The target is an HTH MarR-type domain-containing protein, a member of a family of helix-turn-helix DNA-binding regulators. The site was a mostly helical surface mixing hydrophobic and charged side chains, with a short loop at one edge.

Target sequence (possibly one domain of the protein): MEKYKSIDHQLRATWQTVAKMYNEQAVKHDSTMATAFVLLNIDKVKGTPSTALGPLMGMEPTSLSRILKNMEDKGAISREKNPEDGRSVIIKLTAYGKEMRAISKGHVIQFNDTVMHHVTEKDLEGFFKVTSAINKLIATKEIYKEISKKAV

Starting 90-residue minibinder: SGRAEFRIAQELAFIVEDIFDDYEEEIREKLKEKGMEFSEAFDSDENWIELLEVMVEEAEENPGDDGDRAELRLVKKMLKMAKREARRRQ

Backbone model:
Amino acid sequence: MEKYKSIDHQLRATWQTVAKMYNEQAVKHDSTMATAFVLLNIDKVKGTPSTALGPLMGMEPTSLSRILKNMEDKGAISREKNPEDGRSVIIKLTAYGKEMRAISKGHVIQFNDTVMHHVTEKDLEGFFKVTSAINKLIATKEIYKEISKKAV
Amino acid sequence: SGRAEFRIAQELAFIVEDIFDDYEEEIREKLKEKGMEFSEAFDSDENWIELLEVMVEEAEENPGDDGDRAELRLVKKMLKMAKREARRRQ
């Protein structure tokens, strides 16, 4: 029996179990969940500008830079000059990186497909409606909107 | 805003990118027949829905293994949700 169901607790608790599951799969391939999601945000054919990856993943530049360096050291990515913007680099997958990405893609697709087959369409739509409402309230700064004080 | 390319990158954007990479010429040709460039897909709900419809069409013409079928099911779910969201905004 769930003793205390709050929105933020449920989001954190469920994500932590999903993340643990993804990490357990990634470790079988000498990888991590964080690396897997960086791989998935790199276009498998064209590569992805390094300046685009941080915003796409909602990551701090220093955290992303550390992951990319580790991936480069392991031979999963290379860096190329961006011919359309000489001030940025294109992060490209090596053959090994493409293999790691395909494995990570399989794990994410299987998770989503499996869960979608075990819940009703109505409940799934309800989940996305709730999560969208949360994101909108945060983006519009409605959560901690200050109440005007009355003059005394 | 530079509309973060593939703003759908949150959950399953890699699927859209992968299908486009696999069938780029076919998808561009079908979009051109509808008067649209791939770069315009994120300009409106209508353009986004059109891209997803073209991608479902291409993926269905090229069936593959169990992983490819699961991918197609997810793209079809994305299309259904996009259509519902577009109607809700109208």
């Amino acid at each position: 029996m769930e003793k205390y169901k709050s929105i933020d607790h449920q989001l954190r608790a469920t994500w932590q179990t999903v993340a643990k599951m993804y990490n357990e799969q990634a470790v079988k391939h000498d990888s991590t969940m964080a690396t897997a999601f960086v791989l998935l945000n790199i276009d498998k054919v064209k590569g992805t500008p390094s300046t685009a990856l941080g915003p796409l993943m909602g990551m701090e530049p220093t955290s992303l830079s550390r992951i990319l360096k580790n991936m480069e050291d392991k031979g999963a990515i290379s860096r190329e000059k961006n011919p359309e913007d000489g001030r940025s680099v294109i992060i490209k997958l090596t053959a090994y990186g493409k293999e790691m990405r395909a494995i990570s893609k399989g794990h994410v697709i299987q998770f989503n497909d499996t869960v979608m087959h075990h819940v009703t369409e109505k409940d799934l739509e309800g989940f996305f409606k709730v999560t969208s409402a949360i994101n909108k309230l945060i983006a519009t700064k409605e959560i901690y909107k200050e109440i005007s004080k009355k003059a005394v | 805003s530079g509309r973060a390319e593939f703003r759908i990158a949150q959950e399953l954007a890699f699927i859209v990118e992968d299908i486009f990479d696999d069938y780029e010429e076919e998808i561009r040709e079908k979009l051109k027949e509808k008067g649209m460039e791939f770069s315009e897909a994120f300009d409106s709900d209508e353009n986004w829905i059109e891209l997803l419809e073209v991608m479902v069409e291409e993926a269905e013409e090229n069936p593959g293994d169990d992983g490819d079928r699961a991918e197609l099911r997810l793209v079809k779910k994305m299309l259904k949700m996009a259509k519902r969201e577009a109607r809700r905004r109208q």

The binder's helix 1 lay across target L40, K105, V108 and I109 and reached the D43–K46 loop, while helix 3 followed the target from I109 to F128. All structures and effects here came from prediction, and binding was never measured. Each variant was compared with the parent sequence, meaning the best design up to that point. Mutations always refer to the binder.

K77I, in helix 3, left predicted affinity about the same. The lysine had rested on target M116 and formed a salt bridge with E121. Isoleucine kept only the M116 contact, suggesting that this bridge was dispensable. The mutation was not kept.

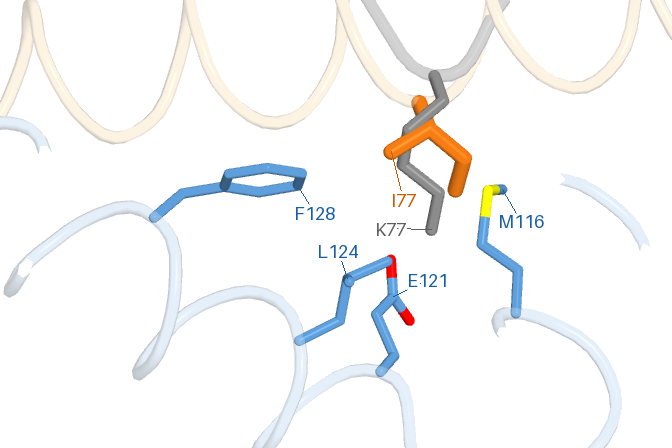
K77I near target M116, E121, L124 and F128, with the old side chain gray, the new one orange and target residues blue. Here and below, any dashes link polar atoms that lie close in one sampled model; a bond that most other predictions lack is treated as absent in the text.

E17Q with G67V was computed to be favorable. In helix 1, E17 had placed a negative charge beside target D43, whereas the neutral glutamine lay against D43 and hydrogen-bonded to it. In helix 3, G67 had made no lasting contact, and valine reached target G106. Relieving repulsion and filling space beside a glycine could both have helped, but they were not tested separately. This became the parent sequence.

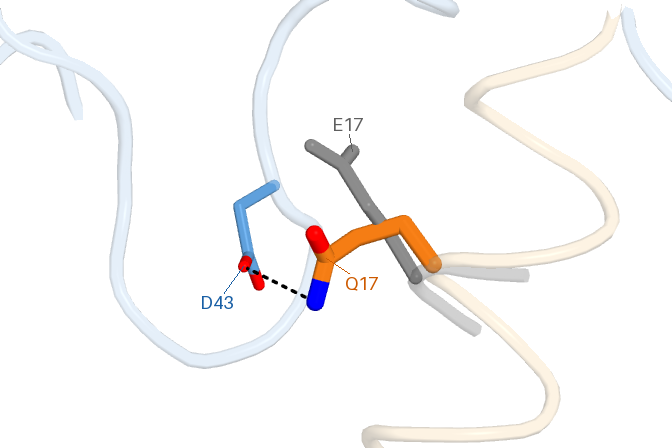
E17Q beside target D43.

D18E with R73Q strongly underperformed in silico and was dropped. D18 in helix 1 had touched target K44 and paired with R101 and K105, while R73 in helix 3 had paired with D113. The variant had no reliable binding pose, so its contacts could not be read. Lengthening the acid, removing the positive charge or both may have upset these pairings.

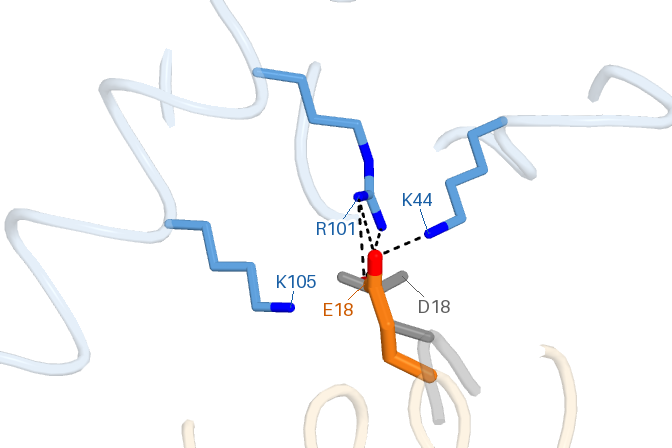
D18E with target K44, R101 and K105.

For F14L with Q90R, predicted affinity was much lower. F14 in helix 1 had nestled against target L40, K105 and V108, but the smaller leucine reached only L40. The binder shifted, gaining contacts with target F37 and K105 while losing Q17's hold on target D43 and D21's salt bridge to target K46. Terminal position 90 had no persistent contact either way, making F14L the likelier cause. Neither was retained.

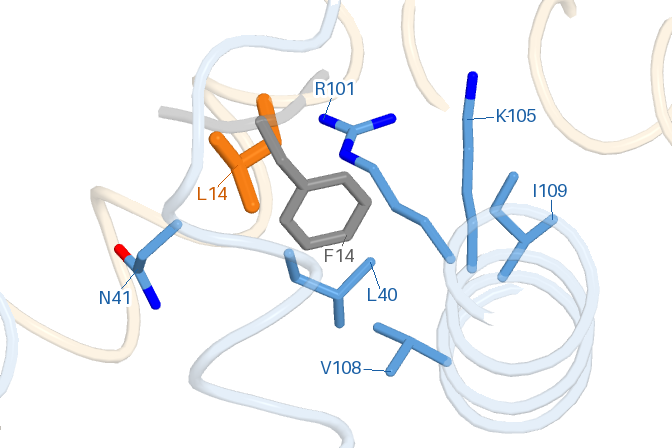
F14L among target L40, N41, R101, K105, V108 and I109.

K32R was computed to be neutral and was not kept. Neither side chain at this helix 1 position engaged the target, and the charge was conserved.

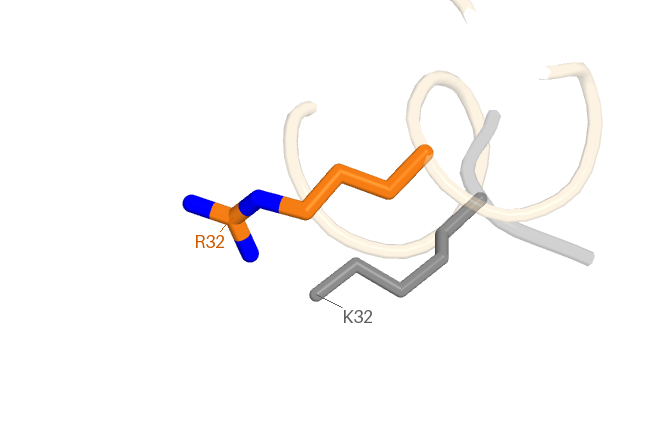
K32R, with no target residue near enough to draw.

L74I was expected to enhance affinity. This helix 3 leucine had sat against target I109, N112 and M116, and isoleucine kept those contacts while adding D113. Since this was the only mutation, the gain belonged to it, perhaps because branching closer to the backbone fitted the target helix better. It joined the parent sequence.

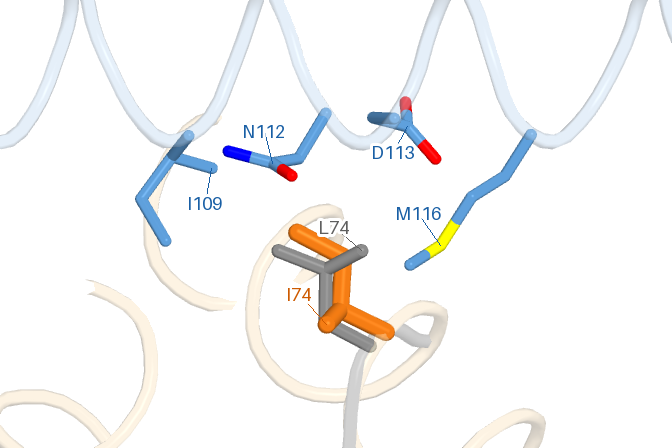
L74I against target I109, N112, D113 and M116.

The combination A9I, F14M, R73H and K80Y was computed to be strongly unfavorable. I9, in the N-terminal loop, gained a contact with target F128, but M14 held only L40 and K105, giving up V108 and I109. H73 replaced the salt bridge to target D113 with a hydrogen bond, and Y80 in helix 3 touched E121 without the former charge pairing. Binder V67 also lost its contacts, and R84 its bridge to target E121. Weaker pairing along helix 3 was a plausible contributor, though no single mutation could be blamed. The set was discarded.

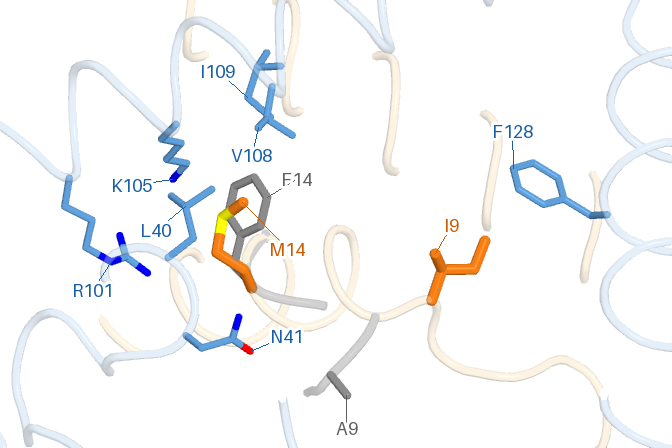
F14M and A9I with target L40, N41, R101, K105, V108, I109 and F128.

F6Y with F14L was expected to reduce affinity sharply. Leucine again touched only target L40, losing K105, V108 and I109, and the binder again moved. Y6 in the N-terminal loop now reached target L56, which F6 had not, but the new contacts evidently did not compensate. The repeated pattern suggested that leucine covered this patch too poorly, and the parent sequence stood.

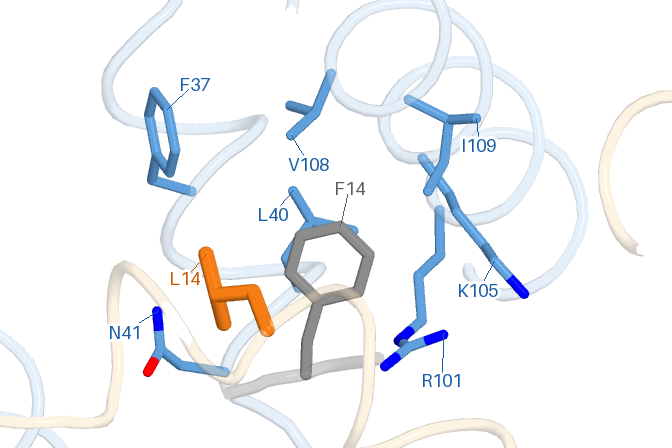
F14L among target F37, L40, N41, R101, K105, V108 and I109.

F6Y with R69K left predicted affinity essentially unchanged. Neither position 6 nor position 69 in helix 3 held the target before or after, though helix 1 contacts rearranged somewhat. The pair was not kept, but tolerance of F6Y here pointed further toward F14L as the earlier problem.

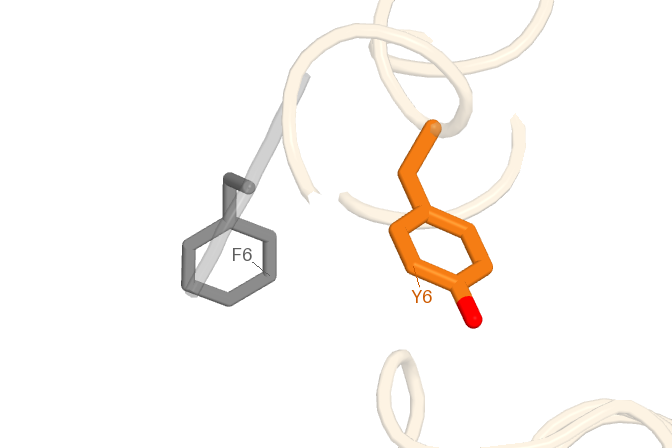
F6Y with the old binder laid onto the new pose and no target residue close enough to draw.

Together, F6Y, A9P, M78F and K80R outperformed the parent sequence in silico. Where A9 and M78 had made no stable contact, P9 met target F128, and F78 in helix 3 met both M116 and F128. R80 preserved the salt bridge to target E121, and Y6 stayed clear of the target. Binder Q10 also gained a hydrogen bond to the backbone of target L56. Better burial of the hydrophobic M116/F128 patch seemed a reasonable explanation, although no mutation was isolated. All four were carried forward.

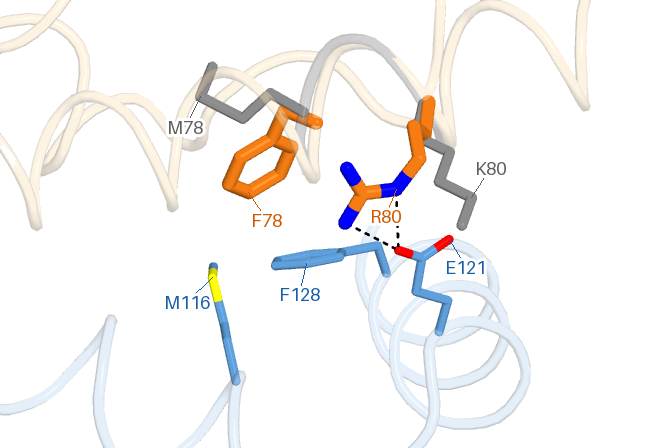
K80R and M78F with target M116, E121 and F128.

With D18S, predicted affinity was lower. Serine offered a hydrogen bond to target K105 in place of the aspartate's salt bridges to R101 and K105 and its contact with K44. Binder Q17 and D21 also lost their bonds to target D43 and K46. The aspartate therefore appeared to both match a basic cluster and steady its neighbors, and it was retained.

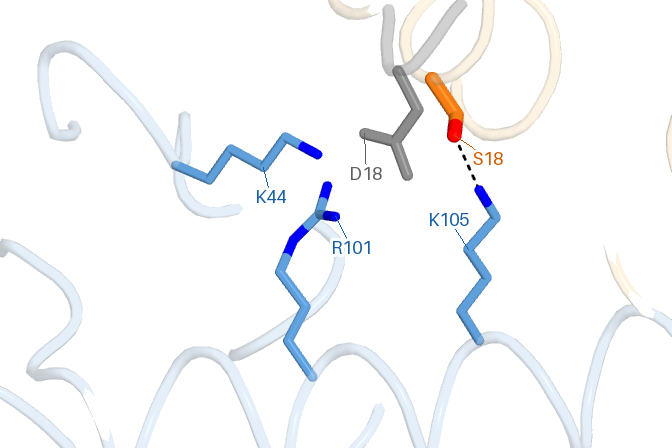
D18S with target K44, R101 and K105.

E5A, Q10A, F14W and D21N together performed on a par with the parent sequence in silico. The alanines gave up hydrogen bonds with target S132 and L56, while tryptophan preserved all of F14's contacts. N21 turned a repulsion with target D43 into a hydrogen bond, but the salt bridge to K46 disappeared, as did binder Q17's hydrogen bond to D43. Gains and losses may have canceled, and none of the mutations was adopted.

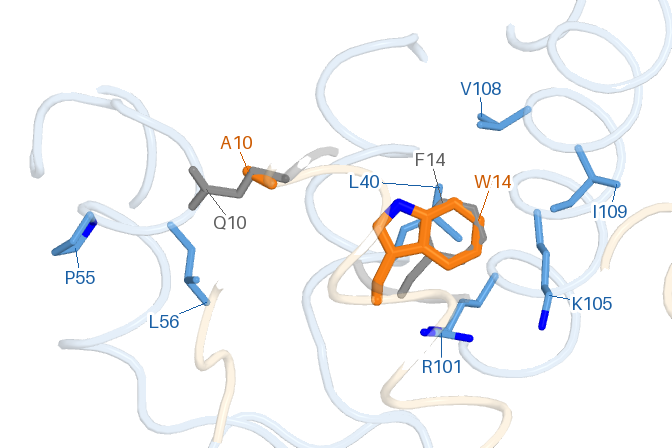
F14W and Q10A with target L40, P55, L56, R101, K105, V108 and I109.

K77V made no appreciable difference to predicted affinity and was not kept. Valine still touched target M116 and E121 but could not form the salt bridge. As with isoleucine, a charge here seemed optional, possibly because binder R80 and R84 also paired with E121.

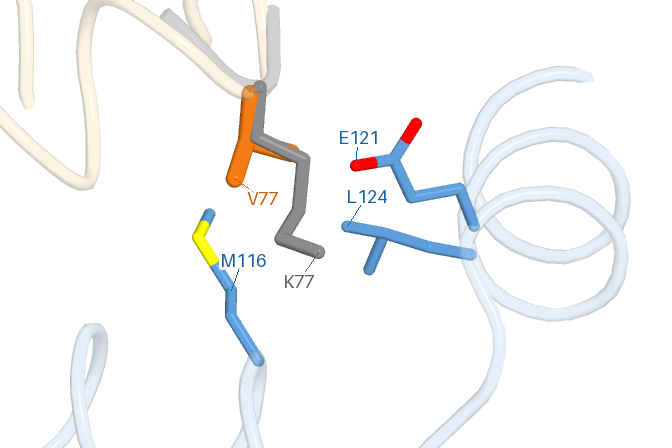
K77V near target M116, E121 and L124.

G2N was computed to be neutral and was set aside. This loop position had no regular target contact in either form. Binder Q10 lost its hydrogen bond to target L56, for no evident reason and at no apparent cost.

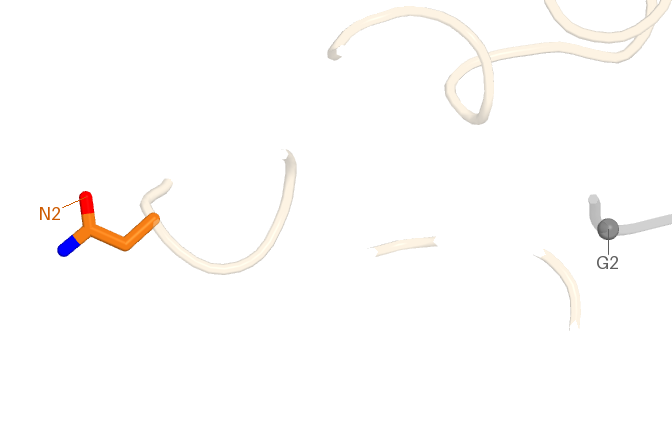
G2N with the old binder laid onto the new pose and no target residue within drawing range.

Predicted affinity was far lower for I15R, D18Y, A70K and R73L, which were discarded. No dependable pose emerged, so only the former contacts offered clues. I15 in helix 1 had leaned on target I109, and A70 in helix 3 on D113. Both became long and charged, while D18 and R73 lost the charges needed for their salt bridges. Any of these could have contributed.

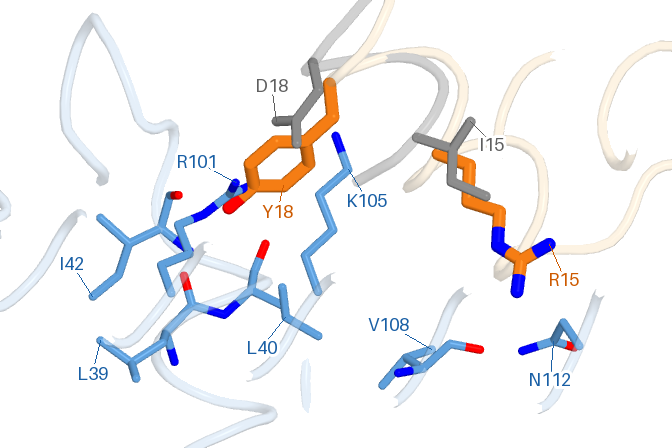
D18Y and I15R laid onto the earlier design's pose, with target L39, L40, I42, R101, K105, V108 and N112.

F14M, R28E, K77V and Q90R together left predicted affinity roughly level and were not adopted. M14 again lost target V108 and I109, although binder E11 now touched V108. V77 gave up its salt bridge as before, and positions 28 (helix 1) and 90 made no sustained contact. Methionine was thus tolerated in this background, which cautions against blaming it alone for the earlier decline.

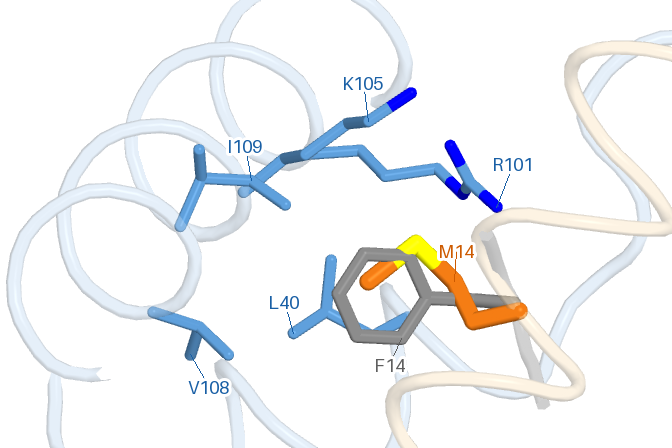
F14M with target L40, R101, K105, V108 and I109.

The best design carried F6Y, A9P, E17Q, G67V, L74I, M78F and K80R. It greatly outperformed the starting design in silico, with a confidently predicted interface.

Final sequence: SGRAEYRIPQELAFIVQDIFDDYEEEIREKLKEKGMEFSEAFDSDENWIELLEVMVEEAEENPGDDVDRAELRIVKKFLRMAKREARRRQ

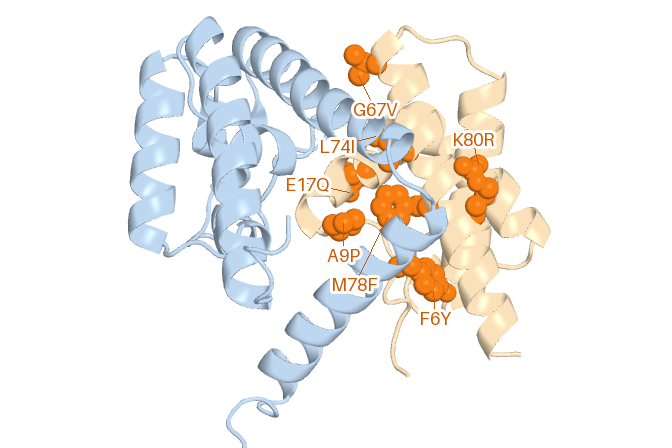
The final complex, with the target pale blue, the binder pale orange and side chains that differ from the start as orange spheres.

The predictions favored hydrophobic coverage flanked by complementary charges. Binder position 14 suited a large aromatic against target L40, K105, V108 and I109, with methionine tolerated in one setting. Position 74 preferred isoleucine to leucine. V67 near target G106, and P9 and F78 around target F128, were favored as parts of combinations.

Among polar positions, the predictions supported aspartate at 18 facing target R101 and K105 and, less directly, a neutral amide at 17 beside target D43 and positive charges at 73 and 80 facing target D113 and E121. Position 77 accepted small or medium branched hydrophobics, and changes at 2, 32 and 69 mattered little. The changes to avoid were leucine at 14 and loss of the acid at 18. Replacing R73 or putting long charged residues at 15 and 70 also looked risky, though these were only tried alongside other mutations.